Edits to a minibinder against an Akkermansia glycosyltransferase

The binder covered a surface of a glycosyltransferase from Akkermansia sp. where a helix lies beside several strands, presenting aromatic and aliphatic side chains bordered by arginine-bearing loops. All structures and effects reported here came from computational prediction, and none was measured.

Target sequence: MTPQRVLMVFTIMNRGGAETMVMNYYRHIDRRRLQFDFLVHRETPGIYEEEIRELGGRIYRLPPITLSGLAAYRREVARFFDEHPEYRLVHGHCSELGYWVYREAAARNIPFIAAHAHSSPLGMDKNSLFRFLLKHLMRPYLTHRFTCNELCGRWLFGRKGLKDAVVVRNAIDAGKFSY

Starting binder, 72 residues: RRRERERELERSNFRYLRWLAIAVAAAYDTPEAYRLAIDILRNLIAEGVGDEEEQEELRRLVAALERRLRRR

In silico complex, binder last:
């Protein structure tokens, strides 16, 4: 029996709130029937990667998203989905940087493309305007929206998108929902 | 105060698992996917998640998935 697989999209699987929340669900689902696979964006392995492999999850690497490398990055995302037509559920956890993943998934008629807001910007850098644009560009590709609170959801999805978003708090033990 | 926090967390997490069950069934559209979705939803019902309206919605979802499974 081959498990159904969900593609989780992160920058890196380190000990952050979003990563820990996903790992809490992953430890307690019936992994013989449902698996999480991870698309990450750093060469350095995150601290959860060993555990992910022990749980049966697959880990795929894409290059970091940079302004100078956008065309190459887009080609790598497209190649990933062409090589992996098995993913029909994509759940992103990297804020507006998921834009290219969601666009390429939508282009291939993946029926479930979800984004999960976990934070709002606290500072500014040279790419702040670019990231602001990305959050608006990604919204039409999303089929579902999740957020840790109203502030983060409003920032990522806007007022209209927040109305459709489901609030999922980060500090929950999913063990009581195992199958 | 802790009790209220815990109940809100329970509600939030139940909705993610409900969505996941529906999404798996619809996305993969196989008898195995429908059985998995039904099992997830039945466990949520057994756990007593949500209020009575949410419980009734879960029962309606299970019934709908069971009808689809029979048509296969």
């Amino acid at each position: 029996m081959t498990p159904q697989r969900v593609l989780m999209v992160f920058t890196i699987m380190n000990r952050g709130g979003a990563e820990t929340m996903v790992m809490n669900y992953y430890r307690h689902i019936d992994r013989r029937r449902l698996q999480f696979d991870f698309l990450v964006h750093r060469e350095t392995p995150g601290i959860y990667e060993e555990e992910i492999r022990e749980l049966g999850g697959r880990i795929y690497r894409l290059p970091p998203i940079t302004l100078s490398g956008l065309a190459a990055y887009r080609r790598e995302v497209a190649r990933f989905f062409d090589e992996h037509p098995e993913y029909r559920l994509v759940h992103g956890h990297c804020s507006e940087l998921g834009y290219w993943v969601y666009r390429e998934a939508a282009a291939r008629n993946i029926p479930f493309i979800a984004a999960h807001a976990h934070s709002s910007p606290l500072g500014m850098d040279k790419n702040s305007l670019f990231r602001f644009l990305l959050k608006h560009l990604m919204r039409p590709y999303l089929t579902h929206r999740f957020t840790c609170n109203e502030l983060c959801g409003r920032w990522l999805f806007g007022r209209k998108g927040l109305k459709d978003a489901v609030v999922v708090r980060n500090a929950i033990d999913a063990g009581k929902f195992s199958y | 105060r802790r009790r209220e926090r815990e109940r809100e967390l329970e509600r939030s997490n139940f909705r993610y698992l409900r969505w996941l069950a529906i999404a798996v069934a619809a996305a993969y559209d196989t008898p195995e996917a429908y059985r998995l979705a039904i099992d997830i939803l039945r466990n949520l019902i057994a756990e007593g998640v949500g209020d009575e309206e949410e419980q009734e919605e879960l029962r309606r979802l299970v019934a709908a998935l069971e009808r689809r499974l029979r048509r296969r």

Helix 1 of the binder supplied most of the starting interface. Its N13, Y16 and L17 lay against target Y25, its L20 and V24 against target L34, and its W19, A23, A26 and A27 around target F112. From helix 2, L36 touched target R33 and L34, and D39 formed a salt bridge with R33. Each variant was made from, and compared with, the best design so far, called the baseline.

1. The variant with L9D, W19T, A23K and R35Q scored far below the baseline. Binder L9 had contacted target I172, W19 had covered target F112 and F146, and A23 had met F112, while R35 only grazed target R33. The variant could not be placed reliably. Putting charged or small polar residues at three hydrophobic contacts probably hurt, although no single edit could be blamed.

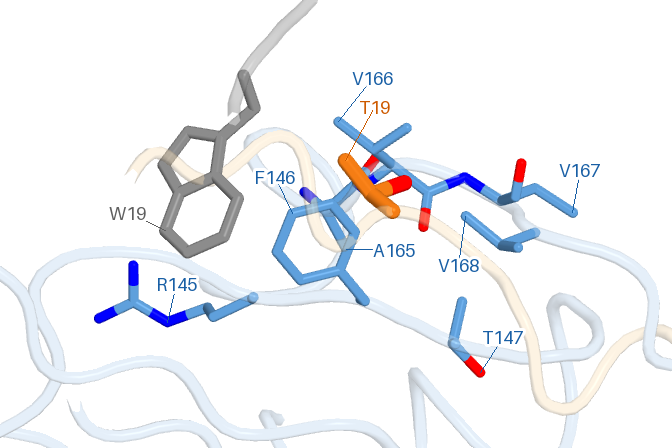
W19T laid onto the earlier pose, with the old side chain gray, the new one orange and target residues, including F146, V166 and V168, blue. Only one of the repeated predictions is pictured each time, with dashes for its possible hydrogen bonds; the text counts only contacts that most of the models share.

2. N13V with L36Q was predicted to diminish binding greatly. Binder N13 had rested on target Y25, and L36 on target R33 and L34, but no dependable arrangement emerged after the edits. A polar glutamine may have suited the L34 patch poorly, though its effect was not separated from that of the valine.

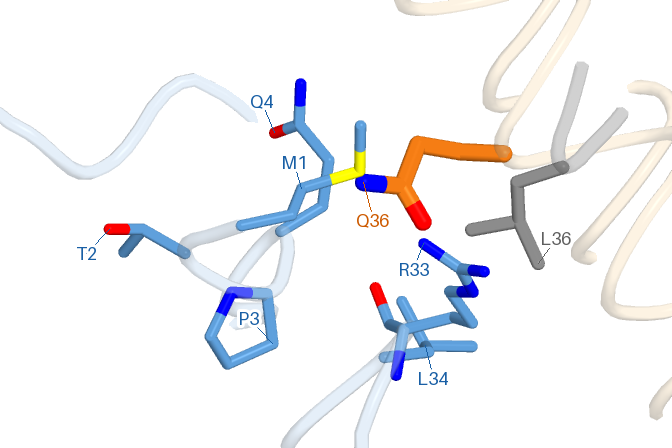
L36Q near target Q4, R33 and L34.

3. I40F left predicted binding about the same, and the edit was not kept. The isoleucine, in helix 2, had made no lasting target contact, whereas the larger phenylalanine reached target I29 and L34. Binder S12 also gained a hydrogen bond to the backbone of target R169, and A23 met target L89. Added contacts alone thus did not make a better design.

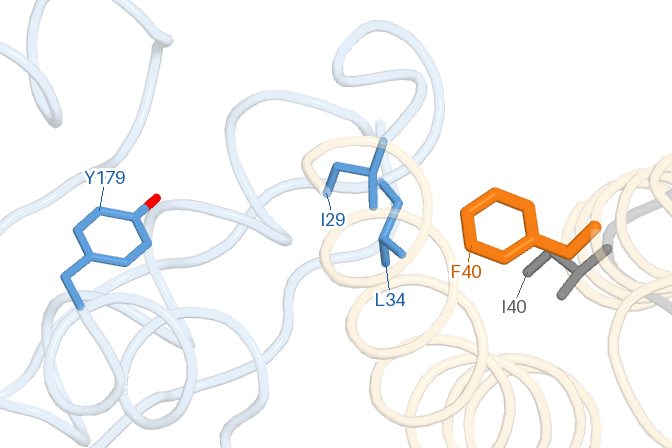
I40F with target I29, L34 and Y179.

4. With Y16Q and E32F, predicted affinity decreased sharply. The ring of binder Y16 had sat among target Y25, H91 and V168, while E32 had scarcely reached target M1. The position of the edited binder was uncertain. Losing a well-enclosed aromatic ring seemed the likelier cause, since glutamine offers much less nonpolar surface.

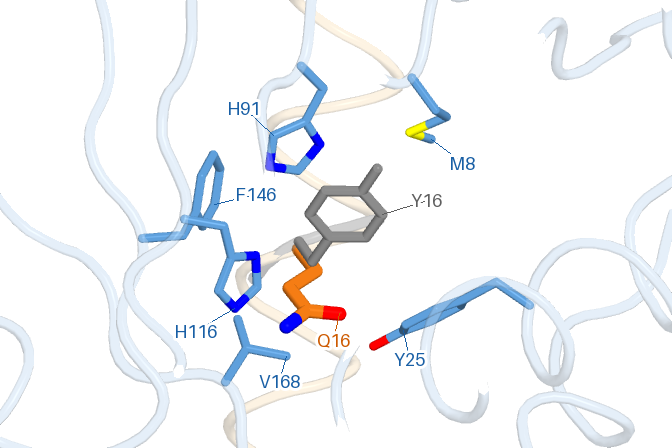
Y16Q laid onto the earlier pose, among target Y25, H91, F146 and V168.

5. S12E with V24Y gave a much poorer predicted binder. Binder S12 had lightly touched target R169, and V24 had fitted against target L34. Both replacements were larger and could have crowded helix 1 off the surface, but the prediction offered no trustworthy complex in which to check this.

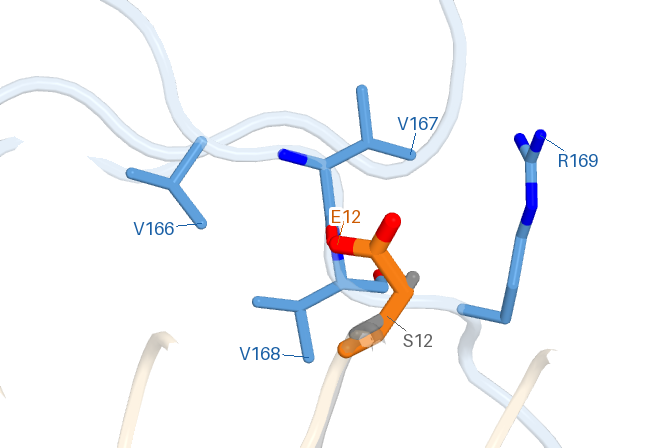
S12E laid onto the earlier pose, beside target V166 through R169.

6. Y28W scored about level with the baseline and was not adopted. At the end of helix 1, the tyrosine had contacted target Q4, R88 and L89 and hydrogen-bonded to the backbone of target R5. Tryptophan lay against all of these but bonded to Q4 instead, apparently an even exchange.

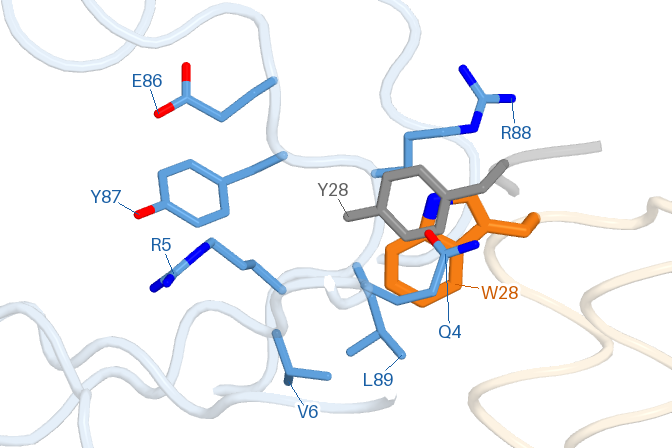
Y28W with target Q4, R5, R88 and L89.

7. The E4P and V49D variant outperformed the starting design in silico and became the baseline. Neither position, in helix 1 and a loop respectively, held a stable target contact before or after. Elsewhere, binder E8 met target R169, and binder S12 and R15 formed hydrogen bonds to the backbones of target R169 and V167, respectively. Proline may have adjusted the start of helix 1, but direct contacts did not explain the gain or assign it to either edit.

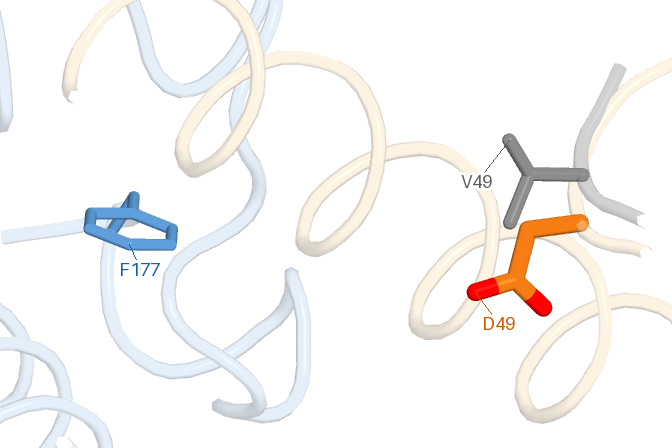
V49D shown with target F177.

8. N13R was predicted to boost binding and was carried forward. The asparagine had touched target Y25 and hydrogen-bonded to it. Arginine stayed against that ring, with the hydrogen bond now made by its backbone, and binder L36 gained a contact with target Q4. The long aliphatic stem of arginine may have suited the aromatic surface better, although the contacts changed little.

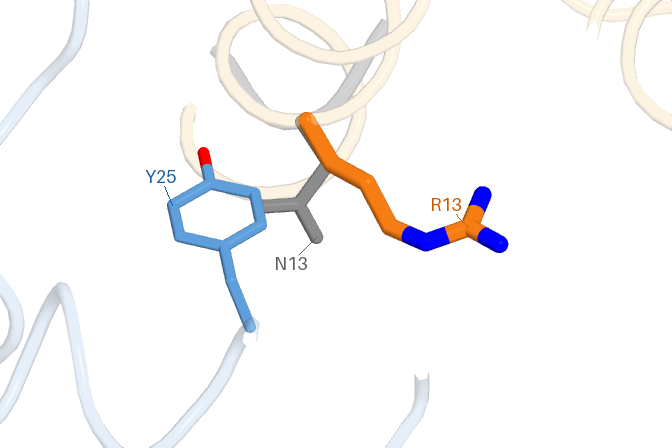
N13R beside target Y25.

9. Y16F with W19H underperformed the new baseline in silico by a wide margin. Binder Y16 had hydrogen-bonded to target H91 and contacted Y25, F146 and V168, whereas phenylalanine met only target Y25 and F36. Binder W19 had spanned target L89, A114, H144 and F146, with a hydrogen bond to H144, whereas histidine reached only F146 and V166. The loss of both bonds and of broad cover over the strands plausibly accounted for the drop.

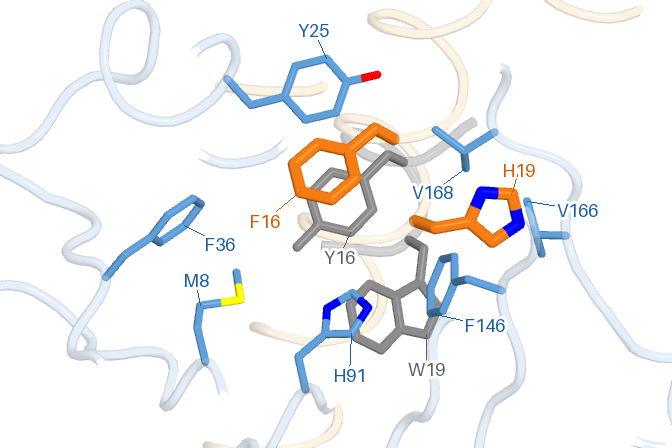
Y16F and W19H with target Y25, F36, H91, F146 and V166.

10. Y28W, made on the updated baseline, left predicted affinity essentially unchanged and was set aside. The tyrosine's hydrogen bonds to the backbones of target R5, E86 and R88 gave way to a bond with Q4 and added packing against R5 and L89. Binder V24 and L36 lost touch with target Q4, and A27 no longer leaned on R88, so gains and losses may have cancelled.

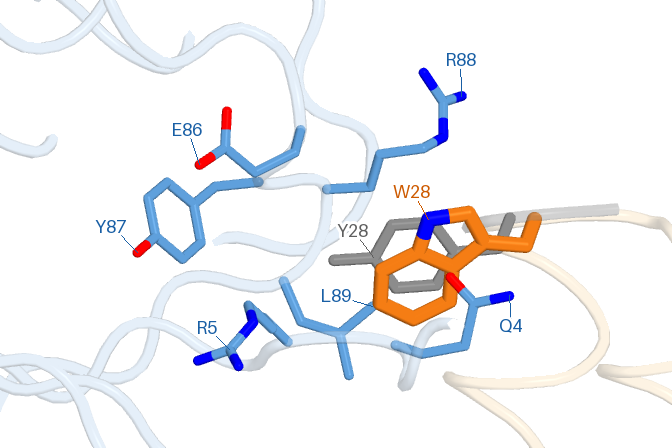
Y28W among target Q4, R5, E86, R88 and L89.

11. A23M scored below the baseline. Alanine had already contacted target L89 and F112, and methionine kept both while adding target H144. Binder L36 lost its contact with target Q4. A methyl group was probably enough where helix 1 approached the strands so closely, and a long flexible chain may have disturbed the fit.

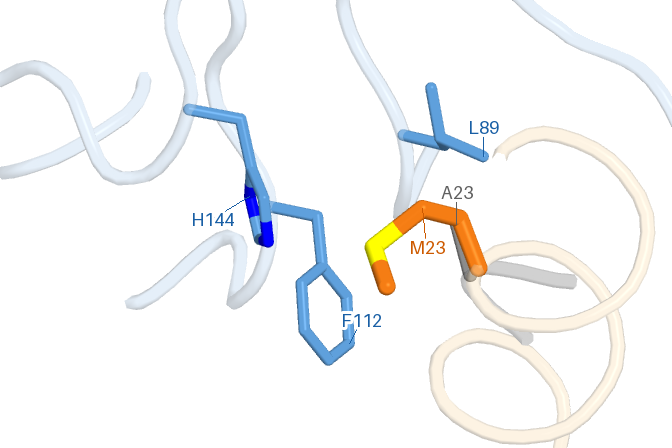
A23M against target L89, F112 and H144.

12. Predicted affinity decreased with Y16F alone. Phenylalanine still lay against target Y25, H91 and V168, but the hydrogen bond to H91 and the contact with F146 disappeared. Because the edit removed only a hydroxyl, it suggested that this group mattered, perhaps by pairing with a histidine in otherwise largely nonpolar surroundings.

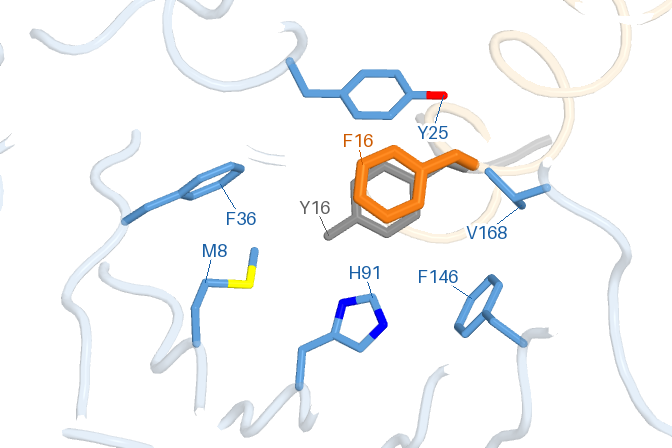
Y16F among target Y25, H91, F146 and V168.

13. R15Y produced a poorer predicted binder. The arginine had rested on target V166 and donated a hydrogen bond to the backbone of V167, and tyrosine retained only the V166 contact. The rigid ring may have given up that bond without supplying anything in return.

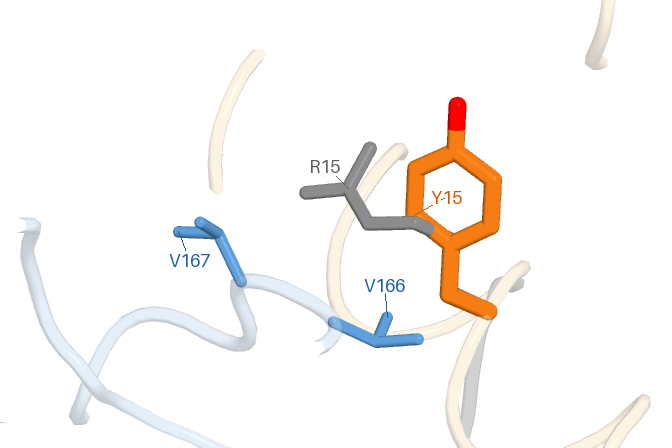
R15Y beside target V166 and V167.

14. R3T with S12A was predicted to diminish binding markedly. Binder position 3 had no persistent target contact in either form. S12 had hydrogen-bonded to the backbone of target R169 and, through its own backbone, to target Y25, whereas alanine kept only the contact with target V168. Binder Y16 also parted from target F146, and Y28 lost its bond to the R88 backbone. Removal of the serine hydroxyl was the more plausible cause, though it was not tested alone.

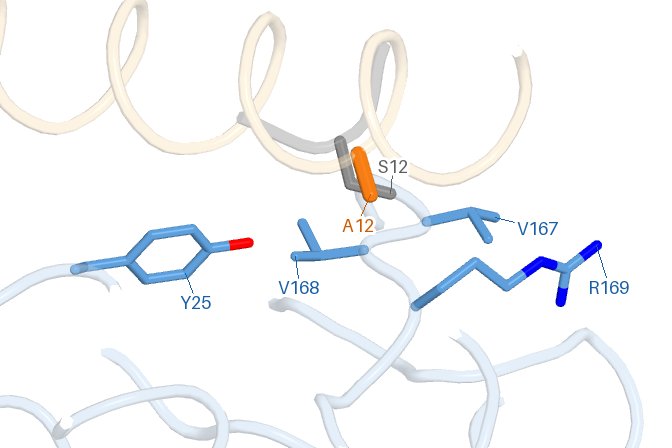
S12A with target Y25, V168 and R169.

15. With R5L, R15V, Y28W and D29G, predicted affinity increased, and all four edits entered the baseline. Binder L5 reached target A171, where arginine had made no steady contact. V15 lost the arginine's backbone bond to target V167 and only brushed that loop. W28 again bonded to target Q4 and lay against R5, R88 and L89, while loop position 29 remained off the interface. Binder S12 gained a side-chain hydrogen bond to target Y25, R13 and L17 met target H28, and E8 lost its salt bridge with target R169. Closer seating against the target helix may have outweighed the losses, but no edit could be credited individually, and Y28W alone had been neutral.

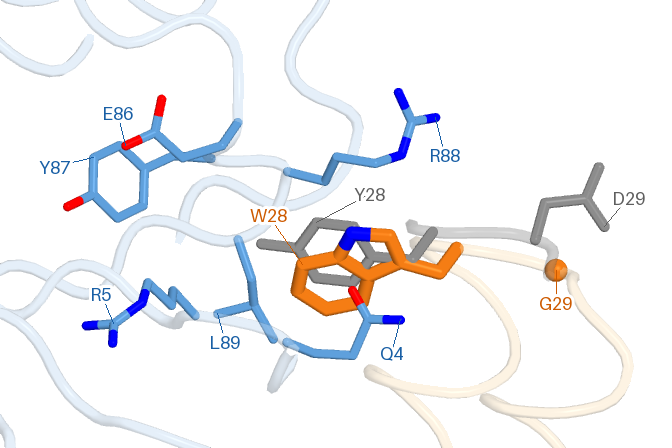
Y28W and D29G near target Q4, R5, R88 and L89.

16. Y16F with A23M scored far below this baseline and was discarded. Phenylalanine stayed against target Y25 and H91 but lost the hydrogen bond to H91 and the contacts with M8 and F146. Methionine added target L89 and H144 to the alanine's contact with F112, while binder L17 and E47 both lost hold of target H28. Each edit had been unfavorable alone on the previous baseline, so both probably contributed.

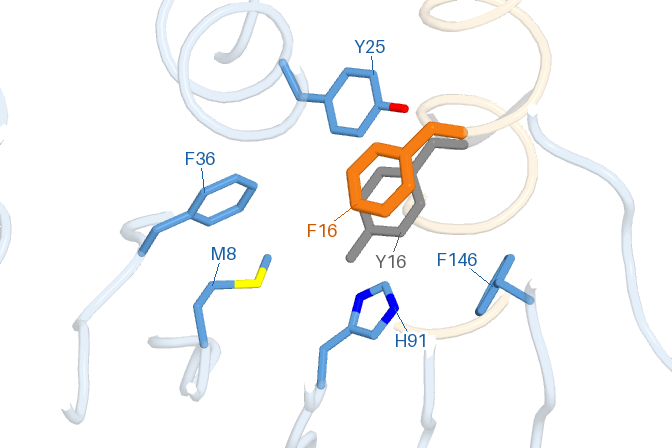
Y16F with target M8, Y25, H91 and F146.

The best design was variant 15, a far better predicted binder than the start, with a confidently modelled interface. It carried E4P, R5L, N13R, R15V, Y28W, D29G and V49D.

Final binder: RRRPLERELERSRFVYLRWLAIAVAAAWGTPEAYRLAIDILRNLIAEGDGDEEEQEELRRLVAALERRLRRR

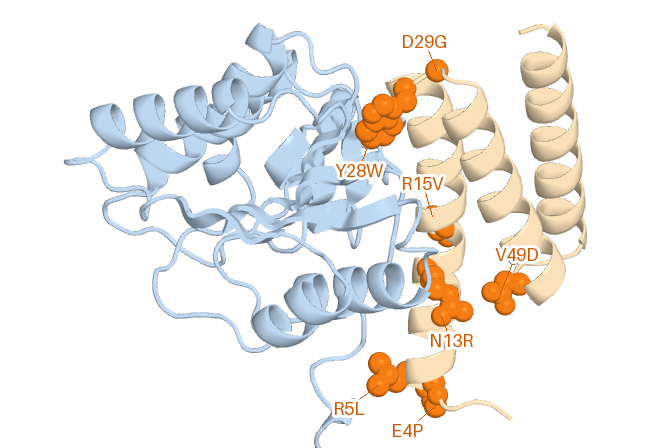
The whole final complex, with the target pale blue, the binder pale orange and side chains that differ from the start as orange spheres.

For this target, the predictions favored a helix with a mostly hydrophobic face centered on binder Y16 and W19. Position 16 had the clearest requirement, a tyrosine with its ring against target Y25 and a hydrogen bond to H91. Tryptophan at 19 covered target L89, A114, H144 and F146, and serine at 12 offered a small hydrogen-bonding group, although both were replaced only alongside other edits. Arginine was preferred to asparagine at 13, and alanine to methionine at 23, while position 28 accepted tyrosine or tryptophan about equally.

Around this core, the favored design placed leucines 5 and 9 against target A171, leucine 17 against H28 and I29, aliphatic residues 20, 24 and 36 against L34, and alanines 26 and 27 against F112. Acidic binder residues D39 and E47 paired with target R33 and H28. The predictions disfavored removing the hydroxyl at 16, lengthening the side chain at 23 and placing tyrosine at 15, as well as combinations that put polar or charged residues on the hydrophobic face or enlarged positions 12 and 24.